The starting design is a 67-residue minibinder with three strands and two helices, set against a Mor transcription activator domain-containing protein from Bacillota.

Target: MSYRSATDILPAELVGEIQKYIDGAYLYIPSRKRRTWGSKNGTREMLKQRDQKIYRDYQNGAGIEALSERYHLSGKGIQKVLTAQRKRER

Starting design: QEFDIIPENDPEEAERTAKWLIEEDPDSIVVSVFPKKNGEKEVKLMSSMSEEEIIRALEEVLERLRQ

A model of the two together, with the target as the first chain:
């Protein structure tokens, strides 16, 4: 699945309005079931848990390329995650 | 209603993160906005939901943002 141009899907007025609030960023809207499940598990928490799993997989022997494929991040993205997780350890 | 706006300075990495998010939560929506070289903004969308459902969800979020 890939990004599509919003103008192919959405009314132009809606696209224009989105641009007023978002720039250099992405908006994530979880599913209705995840929203009712609890706001405590927002996107930042999902990404934090992803990063913790990446680090655990790395510690268990996964290589950078395997992690990149599994988690859809670039090799640089994986290395950034590993560096940040290493700093959180003492 | 819960939603998040997450800064990202690399549009390609935003797309990769969106793909992971949609795999973890298939009925979710990601919309990215990044500047283009010509000064215009590029708005892109990833979701498996119907156009009607996507529009309704975005209208609810925008109503919250206008507050």
């Amino acid at each position: 699945m890939s990004y599509r141009s919003a103008t192919d899907i959405l009314p132009a007025e809606l696209v224009g309005e989105i641009q007023k609030y978002i720039d250099g960023a992405y908006l994530y809207i979880p599913s209705r079931k995840r929203r009712t499940w609890g706001s405590k598990n927002g996107t930042r928490e999902m990404l934090k848990q992803r990063d913790q799993k990446i680090y655990r997989d790395y510690q268990n022997g996964a290589g950078i390329e395997a992690l990149s494929e599994r988690y859809h991040l670039s090799g640089k993205g994986i290395q950034k995650v590993l560096t940040a997780q290493r700093k959180r350890e003492r | 209603q819960e939603f998040d706006i997450i800064p990202e300075n690399d549009p390609e990495e935003a797309e990769r993160t969106a793909k992971w998010l949609i795999e973890e939560d298939p009925d979710s929506i990601v919309v990215s906005v990044f500047p283009k070289k010509n000064g215009e903004k590029e708005v892109k969308l990833m979701s498996s939901m119907s156009e009607e459902e996507i529009i309704r969800a975005l209208e609810e979020v925008l109503e919250r943002l206008r507050q």

Residues belong to the binder unless marked as the target's. The binder's first and second strands form backbone hydrogen bonds with the target strand running from Gly24 to Ile29, while its third strand follows the target's N-terminal segment. The first helix rests Trp20 against target Met46, Leu47, Arg50, Tyr71 and His72. The second covers a largely hydrophobic patch that includes target Leu14, Ile18 and Tyr21.

All structures here, and all verdicts on binding, are computed rather than measured. Each step alters the running best and is compared with it.

If the binder is given Arg16Pro and Glu24Gln, it will likely bind the target about as well as before. Pro16 stays against target His72 and Leu73 but no longer reaches target Ser74. Gln24 settles on target Met46, which the glutamate only grazed. A small loss and a small gain may cancel, and the starting design remains the running best.

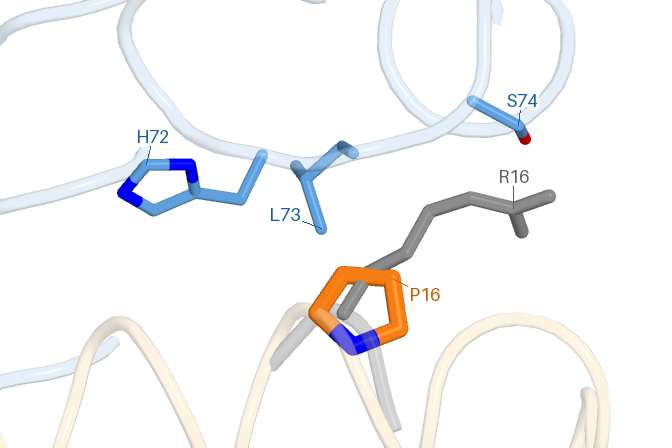
Arg16Pro beside target His72, Leu73 and Ser74, with the old side chain gray, the new one orange and target residues blue. The close-ups each come from a single predicted structure, whose polar contacts are dashed; the text goes by what most predictions agree on, which may be fewer bonds.

Here's my read on Glu2Asn with Glu24Gln: probably a gain in predicted affinity. Asn2, in a loop, lies against target Arg35 just as the glutamate did, and Gln24 again meets target Met46. Both changes replace a charge with a neutral amide, which may be easier to bury, though neither can be credited alone. Both are carried forward.

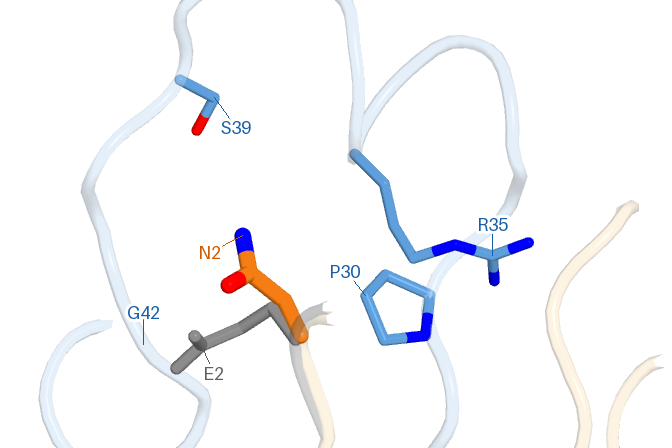
Glu2Asn with target Pro30, Arg35, Ser39 and Gly42.

Judged against the running best, the variant with Glu8Phe and Glu15Arg has a modelled hold that is neither firmer nor looser. In its loop, Phe8 keeps the backbone hydrogen bond to target Gly24 and shifts its packing from target Tyr26 to target Gly24 and Ala25. Arg15 lies on target Tyr3 despite the reversed charge. Contacts seem mostly to be traded, and neither change is kept.

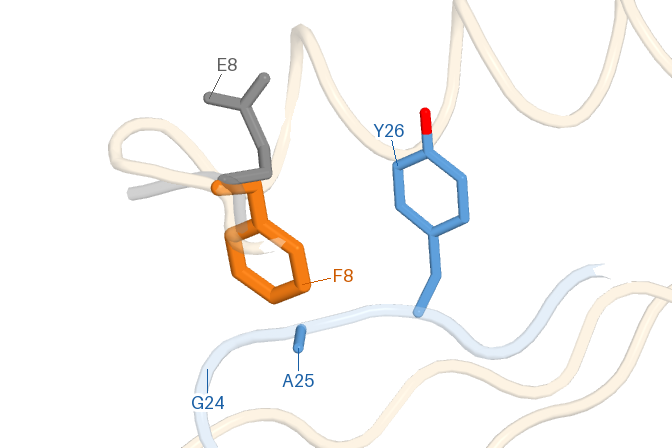
Glu8Phe next to target Gly24, Ala25 and Tyr26.

Against the target, the variant with Val30Phe and Lys44Met is predicted to perform better than the running best. On the second strand, Val30 touched target Tyr26 and Tyr28, and the larger Phe30 also reaches target Tyr3. On the third, Met44 keeps the lysine's contacts with target Tyr3 and Arg4 and adds target Ser5. A ring among tyrosines and the removal of a positive charge beside an arginine are both plausible benefits. The pair joins the running best.

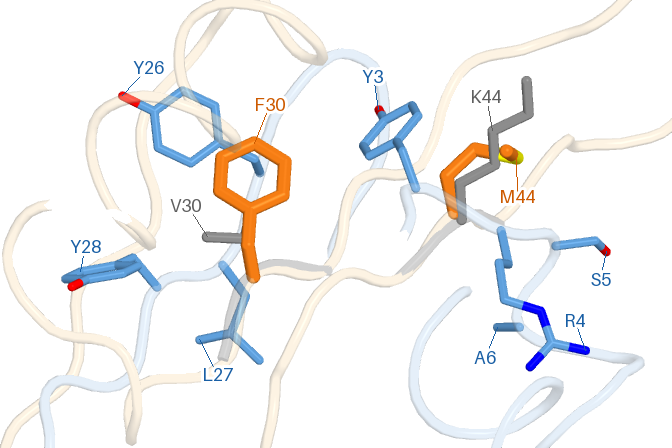
Val30Phe and Lys44Met among target Tyr3, Arg4, Ser5, Tyr26 and Tyr28.

With Trp20Tyr and Met46Gly, computed binding falls short of the running best. Tyr20 still touches target Leu47 and Arg50 but gives up target Met46, Tyr71 and His72. Gly46, lacking a side chain, scarcely meets target Met1, Ser2 and Tyr3, which the methionine covered from the third strand. Either loss of packing could be responsible, and both changes are dropped.

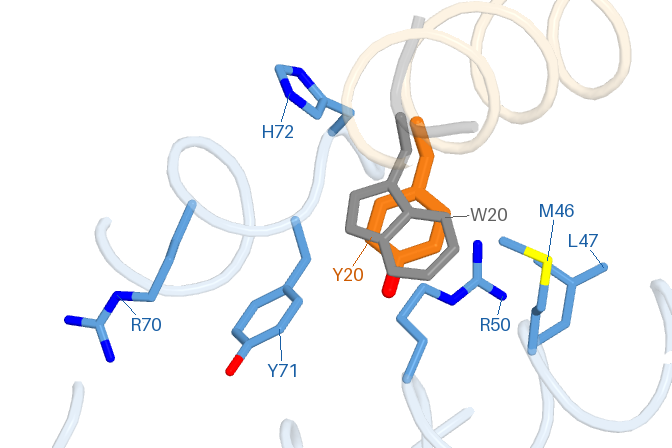
Trp20Tyr with target Met46, Leu47, Arg50, Tyr71 and His72.

If the binder is given Trp20His and Leu62Trp, it is expected to bind worse. Of the tryptophan's partners, His20 retains only target Arg50. On the second helix, Trp62 adds packing on target Leu14 and a hydrogen bond to the backbone of target Glu17. These additions apparently cannot offset a smaller, more polar ring at position 20, so the running best stands.

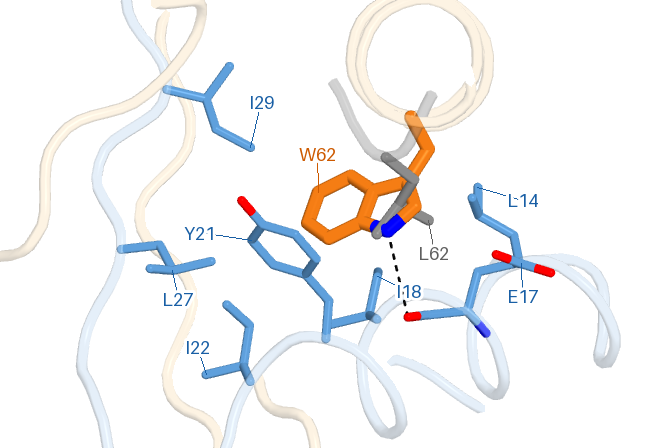
Leu62Trp facing target Leu14, Glu17, Ile18 and Tyr21.

My read on the next step, Ile22Trp with Arg66Trp, is a probable loss in predicted affinity. Trp22, on the first helix, touches only target Met1, as the isoleucine did. At the end of the second helix, Trp66 gives up the arginine's salt bridge to target Glu17 and merely brushes target Tyr21. The added bulk seems to buy little in return for a lost charge pair, and neither change stays.

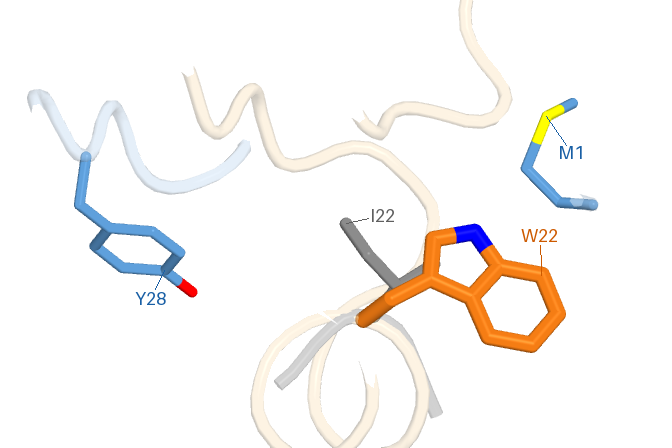
Ile22Trp with target Met1 and Tyr28.

Compared with the running best, the variant carrying Ser32Met and Glu60Trp has a looser modelled hold. On the second strand, Met32 packs against target Tyr3, Ala25 and Tyr26 but lacks the serine's hydrogen bond to target Tyr3. On the second helix, Trp60 exchanges a salt bridge with target Arg32 for contact with target Arg35. Both replace a polar pairing with packing, which may be the cost. They are set aside.

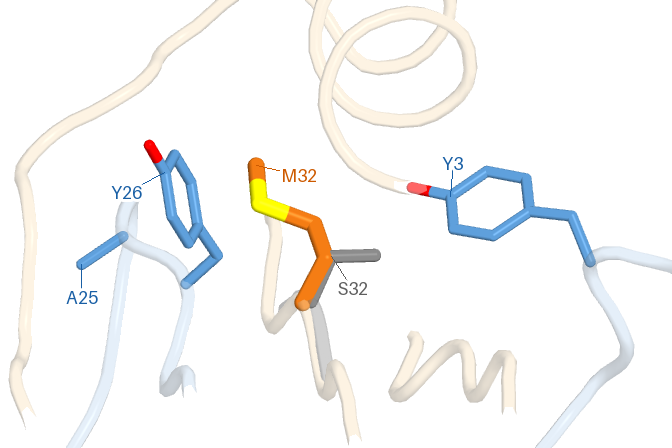
Ser32Met beside target Tyr3, Ala25 and Tyr26.

The variant with Trp20Ile and Ser47Met is predicted to perform worse than the running best. The short, branched Ile20 makes no lasting contact with the target, and nearby Arg16 loses target Ser74. Met47 reaches from its loop to target Ile9, seemingly too little to compensate, and the pair is dropped. Tyrosine, histidine and isoleucine have each come with a second change, but their shared loss of contacts suggests that this site needs tryptophan's broad ring.

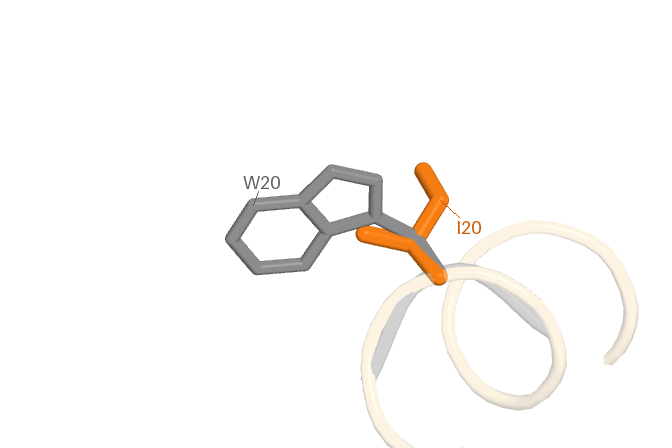
Trp20Ile, with the old binder laid onto the new pose and no target residue near enough to draw.

With Leu45Val and Glu51Asp, computed binding surpasses the running best. Val45 keeps the third strand's backbone hydrogen bond to target Arg4 and its packing on target Ala6 and Ile9, while letting go of target Leu10. On the second helix, Asp51 stays against target Ile9 and forms a salt bridge with target Arg4 that the glutamate lacked. The shorter acid may place its charge better, although the step does not separate the two changes. Both are carried forward.

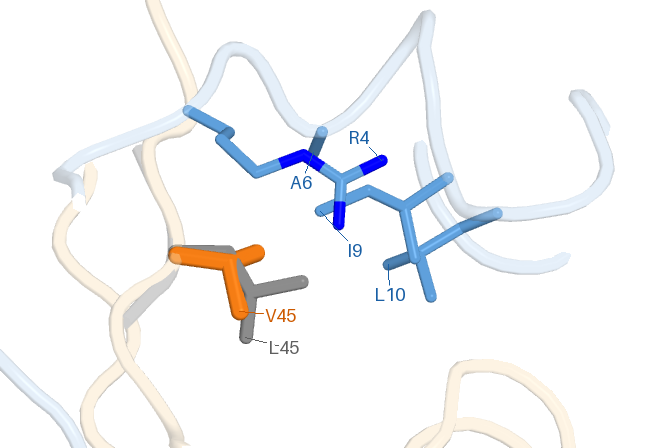
Leu45Val with target Arg4, Ala6, Ile9 and Leu10.

Given Glu15Met and Val43Trp, the binder is expected to bind less well. Met15 lies on target Tyr3 as the glutamate did. On the third strand, Trp43 keeps the valine's contacts, adds target Leu10 and Ile18, and hydrogen bonds to target Gln19. Elsewhere, Val33 loses target Asp23 and Ile55 loses target Leu14. The large ring may disturb the surrounding fit, but the contacts give no clear explanation. Neither change is kept.

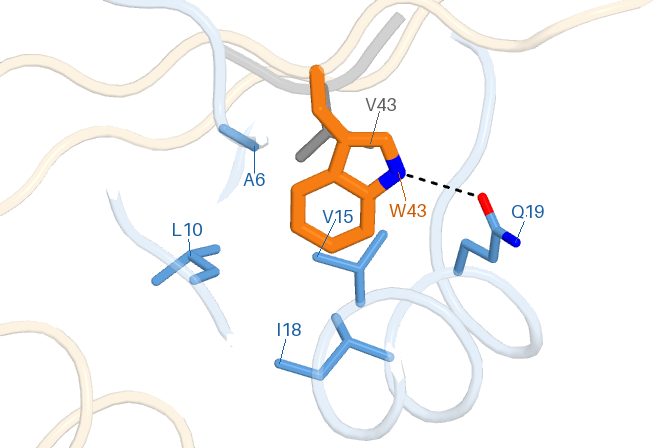
Val43Trp among target Ala6, Leu10, Val15, Ile18 and Gln19.

Here's my read on Ser28Tyr with Val43His: probably a large loss in predicted affinity. On the second strand, the new tyrosine reaches target Ile29, Thr43 and Met46 but lacks the serine's hydrogen bond to target Tyr28. His43 gains a hydrogen bond to target Gln19 and stops packing on target Ala6. Meanwhile Ile6 loses its packing on target Tyr26 and Thr43, and Glu8 its backbone bond to target Gly24. Added bulk may be displacing the first strand, and the pair is discarded.

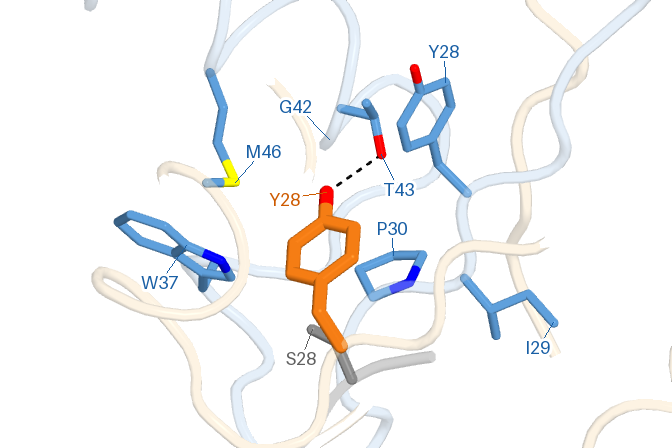
Ser28Tyr near target Tyr28, Ile29, Pro30, Thr43 and Met46.

Judged against the running best, the variant with Ile5Ala and Leu62Tyr has a looser predicted hold. Ile5 touched target Ile22 and made a backbone hydrogen bond to target Arg44, whereas Ala5 has no stable contact, and neighbouring Ile6 loses its backbone pairing with target Tyr26. Tyr62 has the same partners as the leucine. This points tentatively to a less secure first strand, and the running best is unchanged.

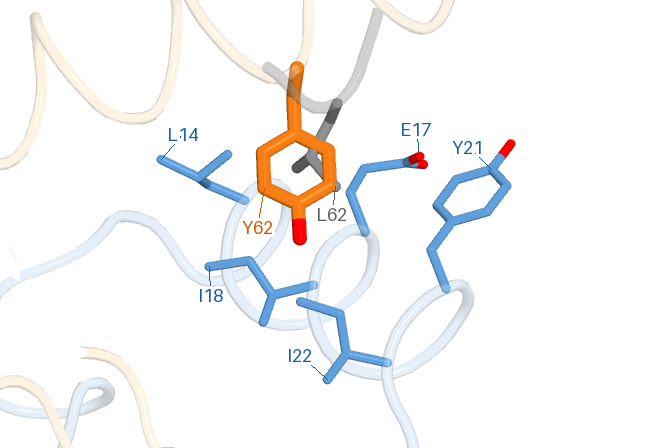
Leu62Tyr facing target Leu14, Glu17, Ile18 and Tyr21.

Against the target, the variant with Glu13Trp and Leu65Phe is predicted to perform far worse than the running best. On the first helix, Glu13 touched target Leu73 and hydrogen bonded to target Ser74, and Trp13 leaves both for target Leu47. Phe65 simply keeps the leucine's contact with target Tyr21. Ile6 also loses packing and Glu8 its backbone bond to target Gly24, suggesting a disturbance that spreads beyond the helix. Both changes are dropped.

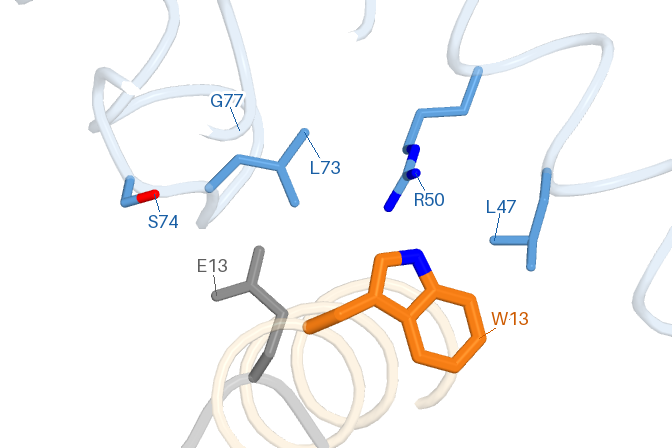
Glu13Trp with target Leu47, Arg50, Leu73 and Ser74.

With Ile6Val and Phe30Val, computed binding falls far below the running best. Val6 keeps the first strand's backbone pairing with target Tyr26 but no longer reaches target Arg44. Returning to Val30 gives up target Tyr3, and the salt bridge from Asp25 to target Arg34 and the hydrogen bond from Ser28 to target Tyr28 also disappear. Trimming both side chains probably leaves the centre of the interface underfilled, so Ile6 and Phe30 stay.

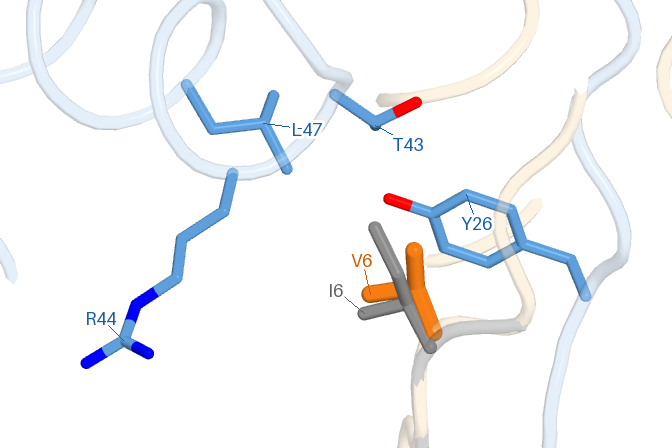
Ile6Val beside target Tyr26, Thr43, Arg44 and Leu47.

If the binder is given Gln24Glu and Val33Tyr, its predicted binding is about the same. Glu24 once more only grazes target Met46. On the second strand, Tyr33 preserves the valine's packing and its backbone bonds to target Gly24 and Ala25, and adds target Gln19. There appears to be room for a ring here, although opposing effects could be cancelling. Neither change is adopted.

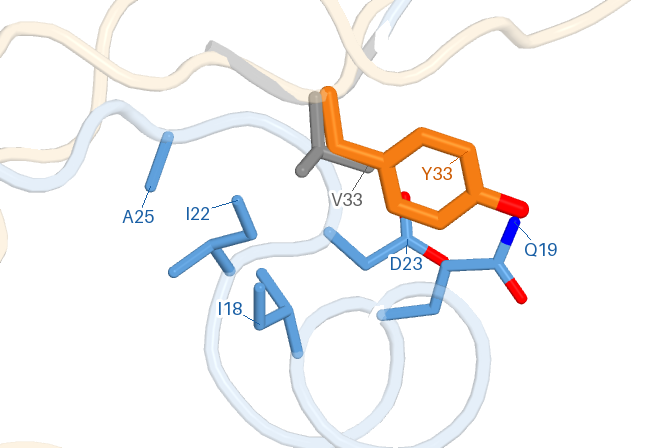
Val33Tyr with target Gln19, Ile22, Asp23 and Ala25.

My read on Ile6Tyr with Lys41His is a probable large loss in predicted affinity. Tyr6 keeps the isoleucine's partners and adds a hydrogen bond to the backbone of target Arg44. On the third strand, His41 replaces the lysine's salt bridge to target Asp23 with hydrogen bonds to target Gln19 and Asp23. The lost charge pair or a strained fit at position 6 may matter, but the contacts do not explain so large a drop. The pair is not kept.

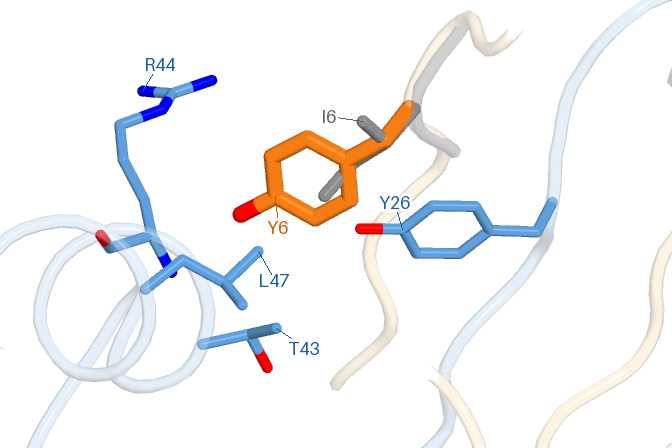
Ile6Tyr beside target Tyr26, Thr43, Arg44 and Leu47.

The best design overall carries Glu2Asn, Glu24Gln, Val30Phe, Lys44Met, Leu45Val and Glu51Asp. It is predicted to bind far better than the starting design, and its interface is modelled with confidence.

Final design: QNFDIIPENDPEEAERTAKWLIEQDPDSIFVSVFPKKNGEKEVMVMSSMSDEEIIRALEEVLERLRQ

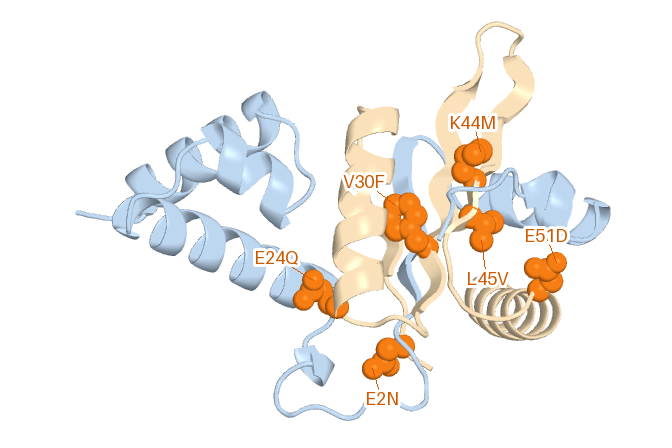
The whole final complex, with the target pale blue, the binder pale orange and side chains that differ from the start as orange spheres.

For this target, the predictions favor a binder that pairs its backbone with the target's central strand and N-terminal segment, then surrounds those bonds with well-fitted hydrophobic side chains. That means isoleucines at positions 5 and 6, an aromatic ring at 30 among target Tyr3, Tyr26 and Tyr28, compact valines at 43 and 45, and methionines at 44 and 46. On the helices, they favor tryptophan at 20 and leucines at 62 and 65 over the hydrophobic patch.

Among polar residues, they favor neutral amides at 2 and 24, hydrogen bonds from Glu13, Ser28 and Ser32, and complementary charges: Lys41 with target Asp23, Asp51 with target Arg4, and Arg66 with target Glu17. Because the changes came in pairs, each single preference is an inference. Taken together, the predictions argue against shrinking positions 5, 6, 20 or 30, trading salt bridges for bulk, and putting large rings at 6, 13, 28 or 43, even where the ring itself gains contacts.